Designing a minibinder against a four helix bundle protein

The target was a four helix bundle protein from Pseudomonadota: MQLVEAVYRATASFPSDERLGLMAQMRRAAVSVPSNIAEGAARRSTSDYLRHLSFARGSLAELSTQLEIARRLGFHDSAADAELLDRTYARLNALIRSHERRIREPDVSSESPIPDPQSHA

The starting binder was this: SMMSLSTVLLLSQAMIIFDMIRLDGGDDEEVKELVEEFLEQAEEAKKAEPEISPELLKAVDEMIKEAEGNEANLDFLKRFKEILESN

Here is the predicted structure of the unmutated complex.
């Protein structure tokens, strides 16, 4: 964090097109989020789905860092965007955790019954 | 031109909830809570930026088509769309 912040501070005196360069990077990271969610949803394998959700989470983390740098350098100042990003991250983590439980319990050879949610309605 | 950051984040959250409803079902209590929490957040975002992105509305319409046969997702997405189209 400090190194990345120092690099952006050192370039803050550059022409305004360097500011547009950071914004372009942020837009690319932001678009990767819905793209990976959609790609994962098209998969039939839970492992492939989780892999794409993990890519989306990585893009959100990258975006979070870039947004914080932009705010500290005065390029962008939107607390609402930061809050939306935090909520997106939390909700994506909840979805990933739900799927990880399913992978951790895949079993075929046990006679021990797992409670069947359909067993009596 | 390009979608705003807030537009992309709202769309991403809607897509996450869509998947959770498909995975866990619309009857799940935690899923129901996430839906209501998101819709409140969407109302706040709409107040802060009343002009709706045409790209967001188009994406929601496509998700409604994909929700065919899933009443919980249809209800969720129609409520979201109503917020986006409100005054």
């Amino acid at each position: 964090m400090q190194l990345v912040e120092a690099v952006y501070r050192a370039t803050a005196s550059f022409p305004s097109d360097e500011r547009l360069g950071l914004m372009a990077q942020m837009r690319r990271a932001a678009v990767s989020v819905p793209s990976n969610i959609a790609e994962g949803a098209a998969r039939r394998s839970t492992s492939d789905y989780l892999r794409h959700l993990s890519f989306a989470r990585g893009s959100l983390a990258e975006l979070s860092t870039q947004l914080e740098i932009a705010r500290r350098l005065g390029f962008h100042d939107s607390a609402a965007d930061a809050e939306l990003l935090d909520r997106t991250y939390a909700r994506l983590n909840a979805l990933i955790r739900s799927h990880e439980r399913r992978i951790r319990e895949p079993d075929v050879s046990s006679e021990s019954p797992i409670p069947d949610p359909q067993s009596h309605a | 031109s390009m979608m705003s950051l807030s537009t992309v984040l709202l769309l991403s959250q809607a897509m996450i909830i869509f998947d959770m409803i498909r995975l866990d079902g619309g009857d799940d209590e935690e899923v129901k809570e996430l839906v209501e929490e998101f819709l409140e957040q969407a109302e706040e975002a709409k107040k802060a930026e009343p002009e709706i992105s045409p790209e967001l509305l188009k994406a929601v319409d496509e998700m409604i088509k994909e929700a065919e046969g899933n009443e919980a997702n249809l209800d969720f997405l129609k409520r979201f769309k109503e917020i986006l189209e409100s005054n």

All structures and binding changes here were a model's predictions, not measurements.

Round one made two changes to the starting binder, our first reference: V8→M and L23→F. V8 lay against the target's A30 and P34, and L23 against its H99 and R102. What happened to predicted binding was that it went down. The model could not place the variant reliably. Perhaps a larger side chain did not fit, but we cannot say which.

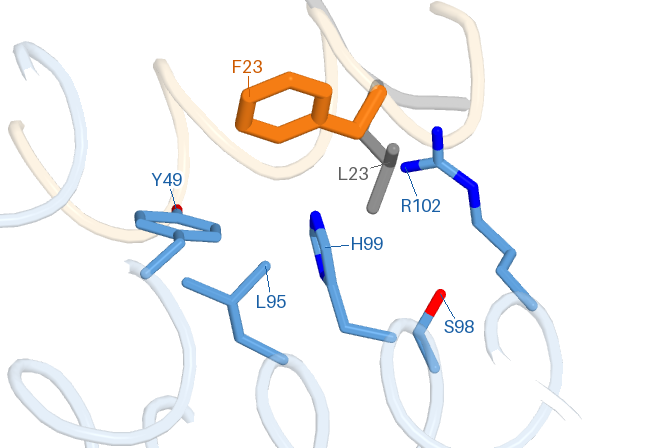
L23→F, with the old side chain gray, the new one orange, and target residues including H99 and R102 blue. Throughout, dashed lines are the polar contacts of just the one model drawn; the text goes by what most predictions agree on, which may be fewer bonds.

Round two tried S6→L and E37→D. The binder's S6 grazed target D81 and L84, while E37 formed a salt bridge with target R91. The pair was unfavorable for predicted binding, and no dependable arrangement emerged. The shorter aspartate may have struggled to reach the arginine, though the leucine could also have been responsible.

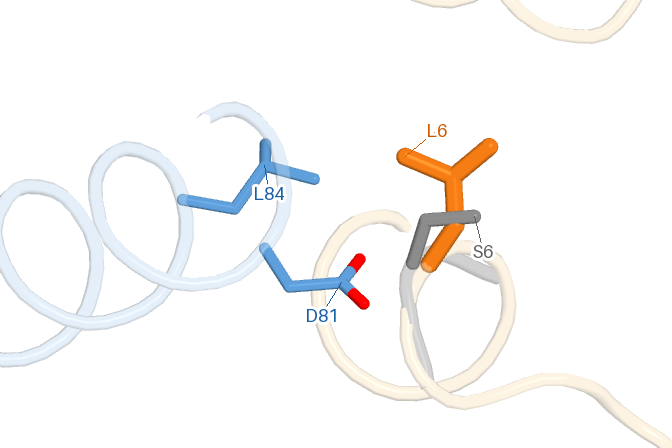
S6→L beside target D81 and L84.

Round three tried L5→Y, at a leucine resting on target L63 and D81. Put simply, the binder was expected to stick less tightly. Its position became uncertain, so we can only suspect that the ring was too bulky.

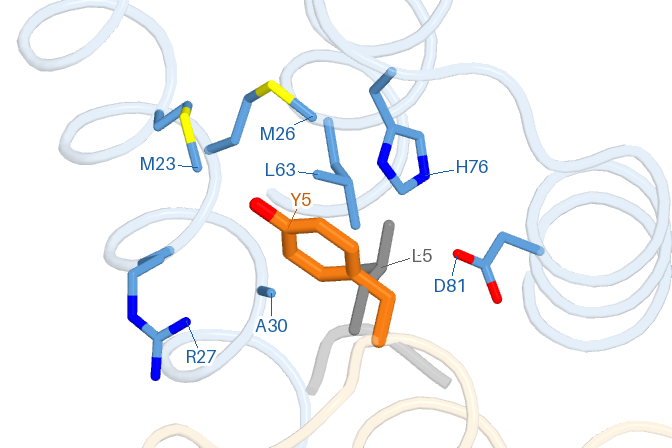
L5→Y among target residues including R27, L63 and D81.

Round four made I16→Q, where isoleucine nestled among target I37, R91, L92 and L95. Modelled binding fell, with no trustworthy placement. A polar amide was probably a poor match for such greasy surroundings.

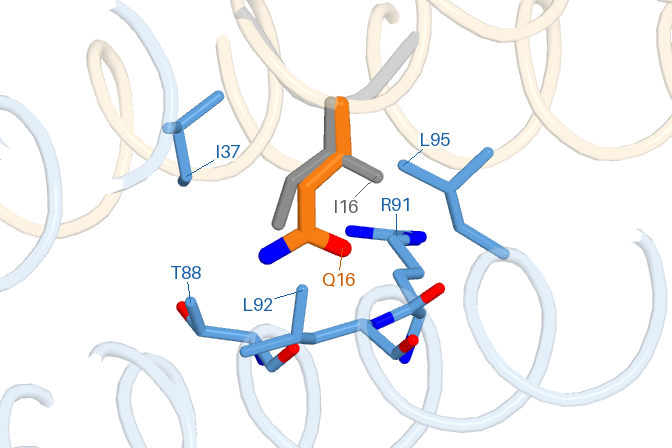
I16→Q laid onto the earlier pose, with target I37, R91, L92 and L95.

Round five combined S12→G and Q41→M. S12 brushed target V33, P34, I37 and T88; Q41 leaned on target L84 and R87 and hydrogen bonded to R91. The combination was computed to be unfavorable for binding, and the complex was unresolved. Glycine can loosen a helix, and methionine gives up the amide's hydrogen bonding, so either could have hurt.

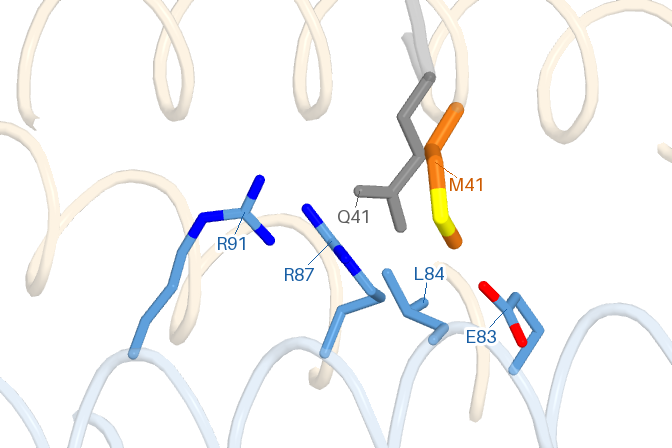
Q41→M near target L84, R87 and R91.

Round six tried L34→M in the binder's second helix, where leucine scarcely reached target R91. This binder was predicted to stick far more tightly, and it became the reference. Methionine settled against R91, probably because its longer, flexible chain could lie along the arginine's hydrocarbon stem.

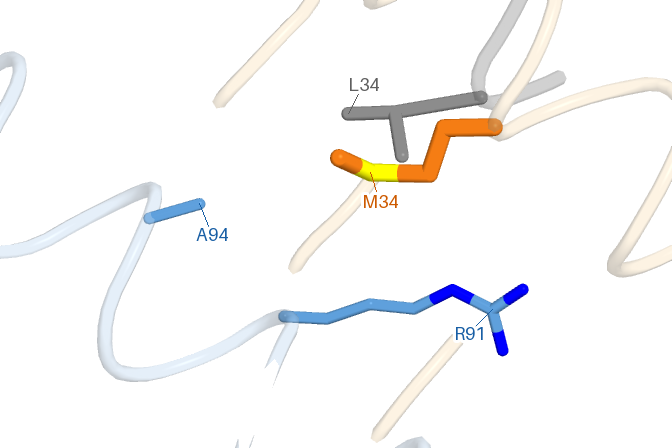
L34→M beside target R91 and A94.

Round seven made A45→V, further along that helix, at an alanine with no lasting target contact. Predicted binding went down. Valine did reach target L84, so the contacts did not explain the loss.

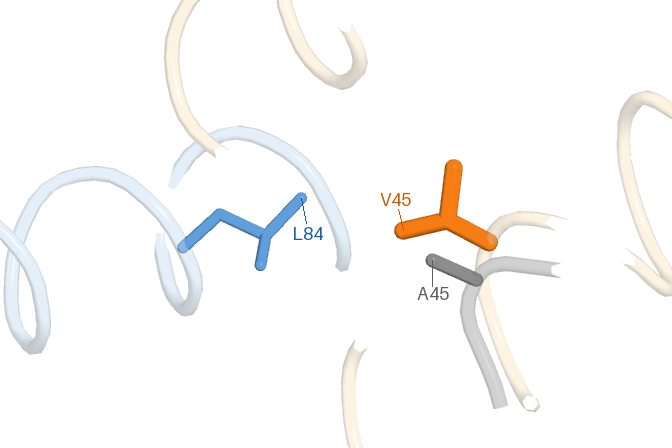
A45→V beside target L84.

Round eight tried V8→I, at the first-helix valine touching target A30 and P34. The change was favorable for modelled binding and was carried forward. Isoleucine kept both neighbors and added target V31, suggesting that one more carbon covered this hydrophobic patch more fully.

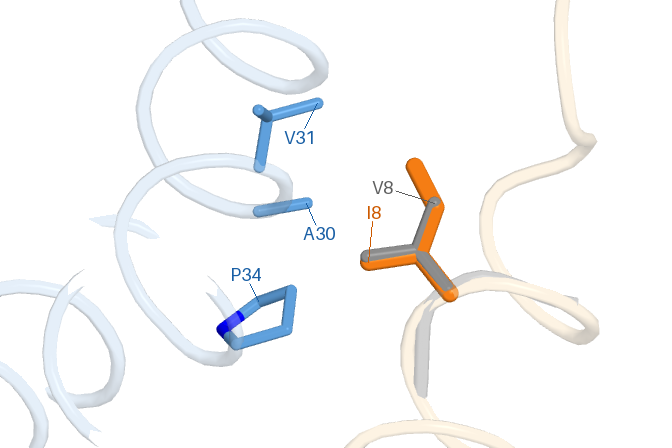
V8→I with target A30, V31 and P34.

Round nine paired E30→S with M34→Y. E30 skimmed target A94, and M34 lay on target R91. Put simply, the predicted grip became far weaker. S30 had no steady partner, while Y34 and the binder's M20 both touched target R91 and A94. Those added contacts left the drop unexplained, and neither change was tested alone.

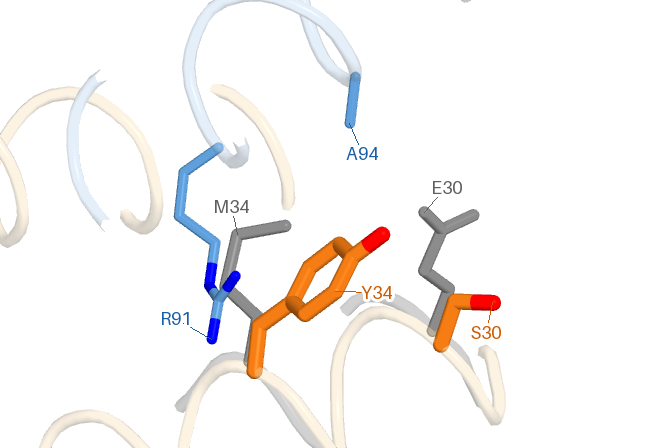
M34→Y and E30→S near target R91 and A94.

Round ten made L9→M, at a first-helix leucine seated on target L84 and L85. Computed binding dropped sharply. Methionine left both for target A30, L60 and T88, which suggests that branched leucine fitted its own spot in a way that greasiness alone could not replace.

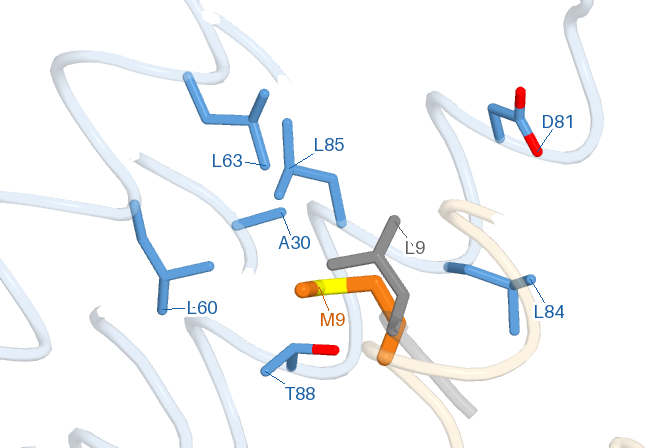
L9→M among target residues including A30, L60, L84, L85 and T88.

Round eleven returned to A45→V, now with I8 in the reference and the alanine still lacking a steady partner. The change was about neutral for predicted binding and was not kept. Valine again met target L84, a contact that brought no gain in either background.

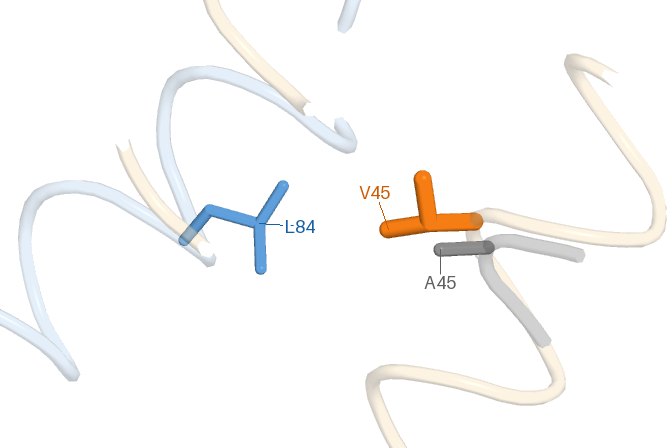
A45→V next to target L84.

Round twelve combined D24→N and Q41→E. D24 hydrogen bonded to target S98 and formed a salt bridge with R102; Q41 touched target L84, R87 and R91. The binder was expected to hold on more tightly, and it became the reference. N24 kept the hydrogen bond but lost the bridge. E41 left L84 and formed salt bridges with R87 and R91, while the binder's Q13 stopped packing against R91. A negative charge between two arginines plausibly drove the gain, but the changes were never separated.

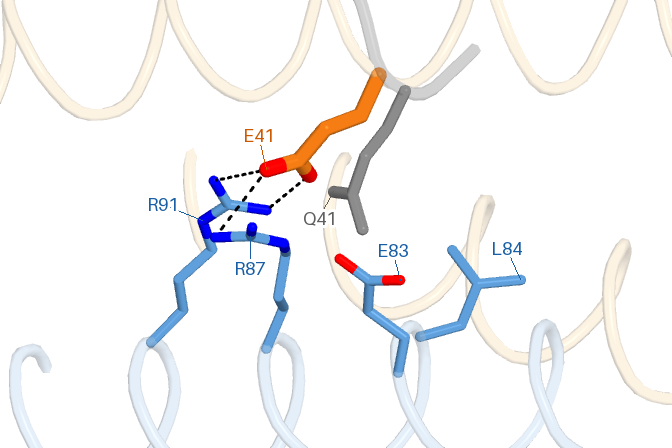
Q41→E with target L84, R87 and R91.

Round thirteen tried I16→P and E37→Q. I16 sat among target I37, R91, L92 and L95, and E37 paired with the charge of R91. What happened to predicted binding was that it fell steeply, leaving no credible placement. Proline probably disrupted the first helix, and glutamine could not preserve the salt bridge.

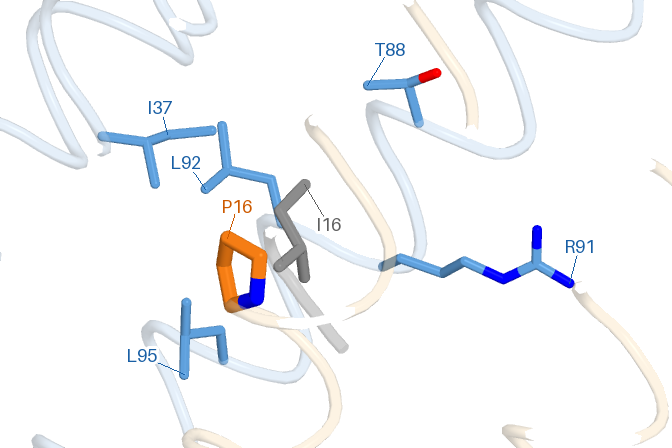
I16→P laid onto the earlier pose, with target I37, R91, L92 and L95.

Round fourteen made R22→E, at an arginine just brushing D116 and P117 in a target loop. The charge reversal was roughly neutral for modelled binding, and the reference stood. Glutamate found no regular partner, so this position probably contributed little.

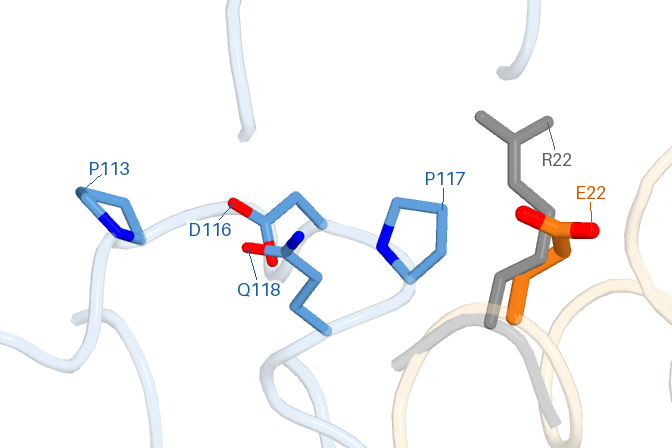
R22→E near target P113, D116, P117 and Q118.

Round fifteen paired L9→R with E41→D. L9 rested on target L84 and L85, and E41 bridged target R87 and R91. Put simply, the binder was predicted to stick far less tightly, and it could not be positioned with confidence. Burying a charge among leucines was probably costly, and the shorter acid may have fallen short of the arginines.

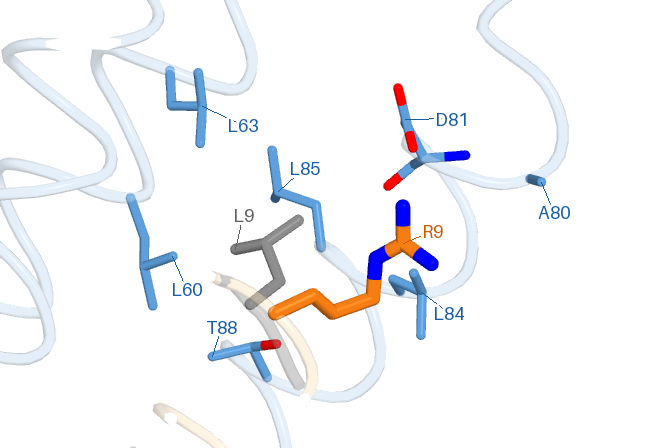
L9→R laid onto the earlier pose, with target residues including L84 and L85.

Round sixteen tried N24→H and E68→S. N24 hydrogen bonded to target S98, while E68, in a binder loop, made no lasting target contact. Computed binding essentially stayed put, and neither change was kept. Histidine preserved the bond to S98, which may be why it was tolerated.

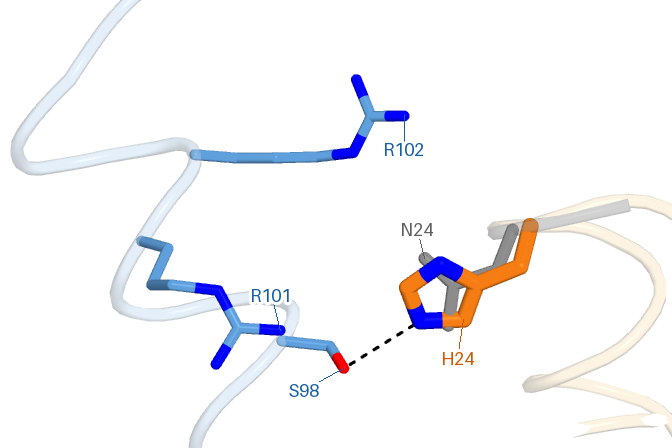
N24→H with target S98, R101 and R102.

Round seventeen made S6→I and L23→Q. S6 lightly touched target D81 and L84; L23 lay against target S98, H99 and R102, its backbone hydrogen bonded to R102. The pair was strongly unfavorable for predicted binding. I6 pressed on L84. Q23 kept H99 and R102 and added a hydrogen bond to H99, but lost S98, and the binder's L5 lost target L63. Perhaps the new bond could not repay poorer hydrophobic packing, though either change could have been at fault.

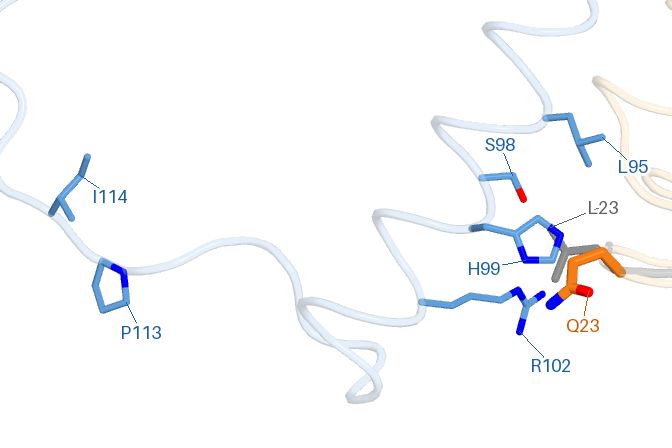
L23→Q among target residues including S98, H99 and R102.

Round eighteen tried I8→L, at the isoleucine covering target A30, V31 and P34. The binder was expected to stick about as before, so I8 stayed. Leucine lost P34 but kept A30 and V31, consistent with reaching V31 being the advantage over valine.

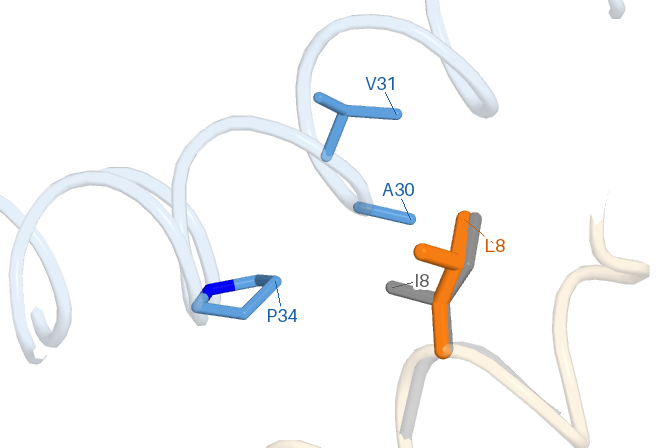
I8→L beside target A30, V31 and P34.

The best design was therefore the one from round twelve, carrying V8→I, D24→N, L34→M and Q41→E. Its interface was confidently modelled, and its predicted binding was far better than at the start.

Here is its sequence: SMMSLSTILLLSQAMIIFDMIRLNGGDDEEVKEMVEEFLEEAEEAKKAEPEISPELLKAVDEMIKEAEGNEANLDFLKRFKEILESN

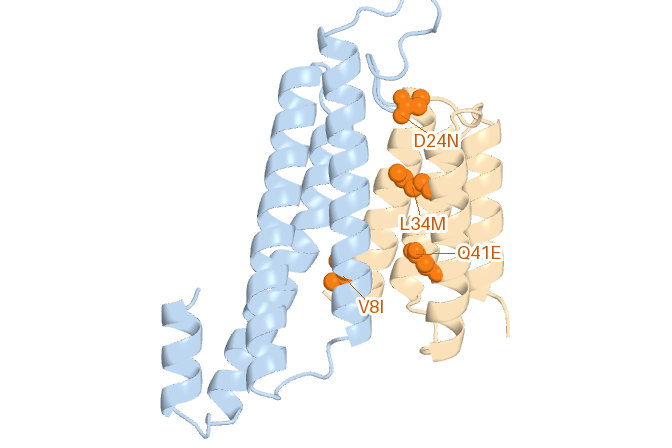
The final complex, with the target pale blue, the binder pale orange, and side chains differing from the start as orange spheres.

So what did this target want? Along the binder's first helix, the predictions favored hydrophobic side chains of particular shapes: leucine at 5 against target L63, isoleucine or leucine at 8 against target A30 and V31, leucine at 9 against target L84 and L85, and isoleucine at 16 among target I37, L92 and L95. Near that helix's end, they favored keeping leucine at 23 and accepted asparagine or histidine at 24, bonding to target S98. The binder's M15 and M20 added packing, and its Q13 and D19 added hydrogen bonds, though none of these was varied.

From the second helix, the predictions favored surrounding target R91 with methionine at 34 and glutamates at 37 and 41, the last also reaching target R87. They argued against tyrosine at 5, methionine at 9 and glutamine at 16, and gave no reason for valine at 45. Less certainly, since these came in paired changes, they discouraged shortening those glutamates, putting a charge at 9 or a ring at 23 or 34, and introducing glycine or proline into the first helix.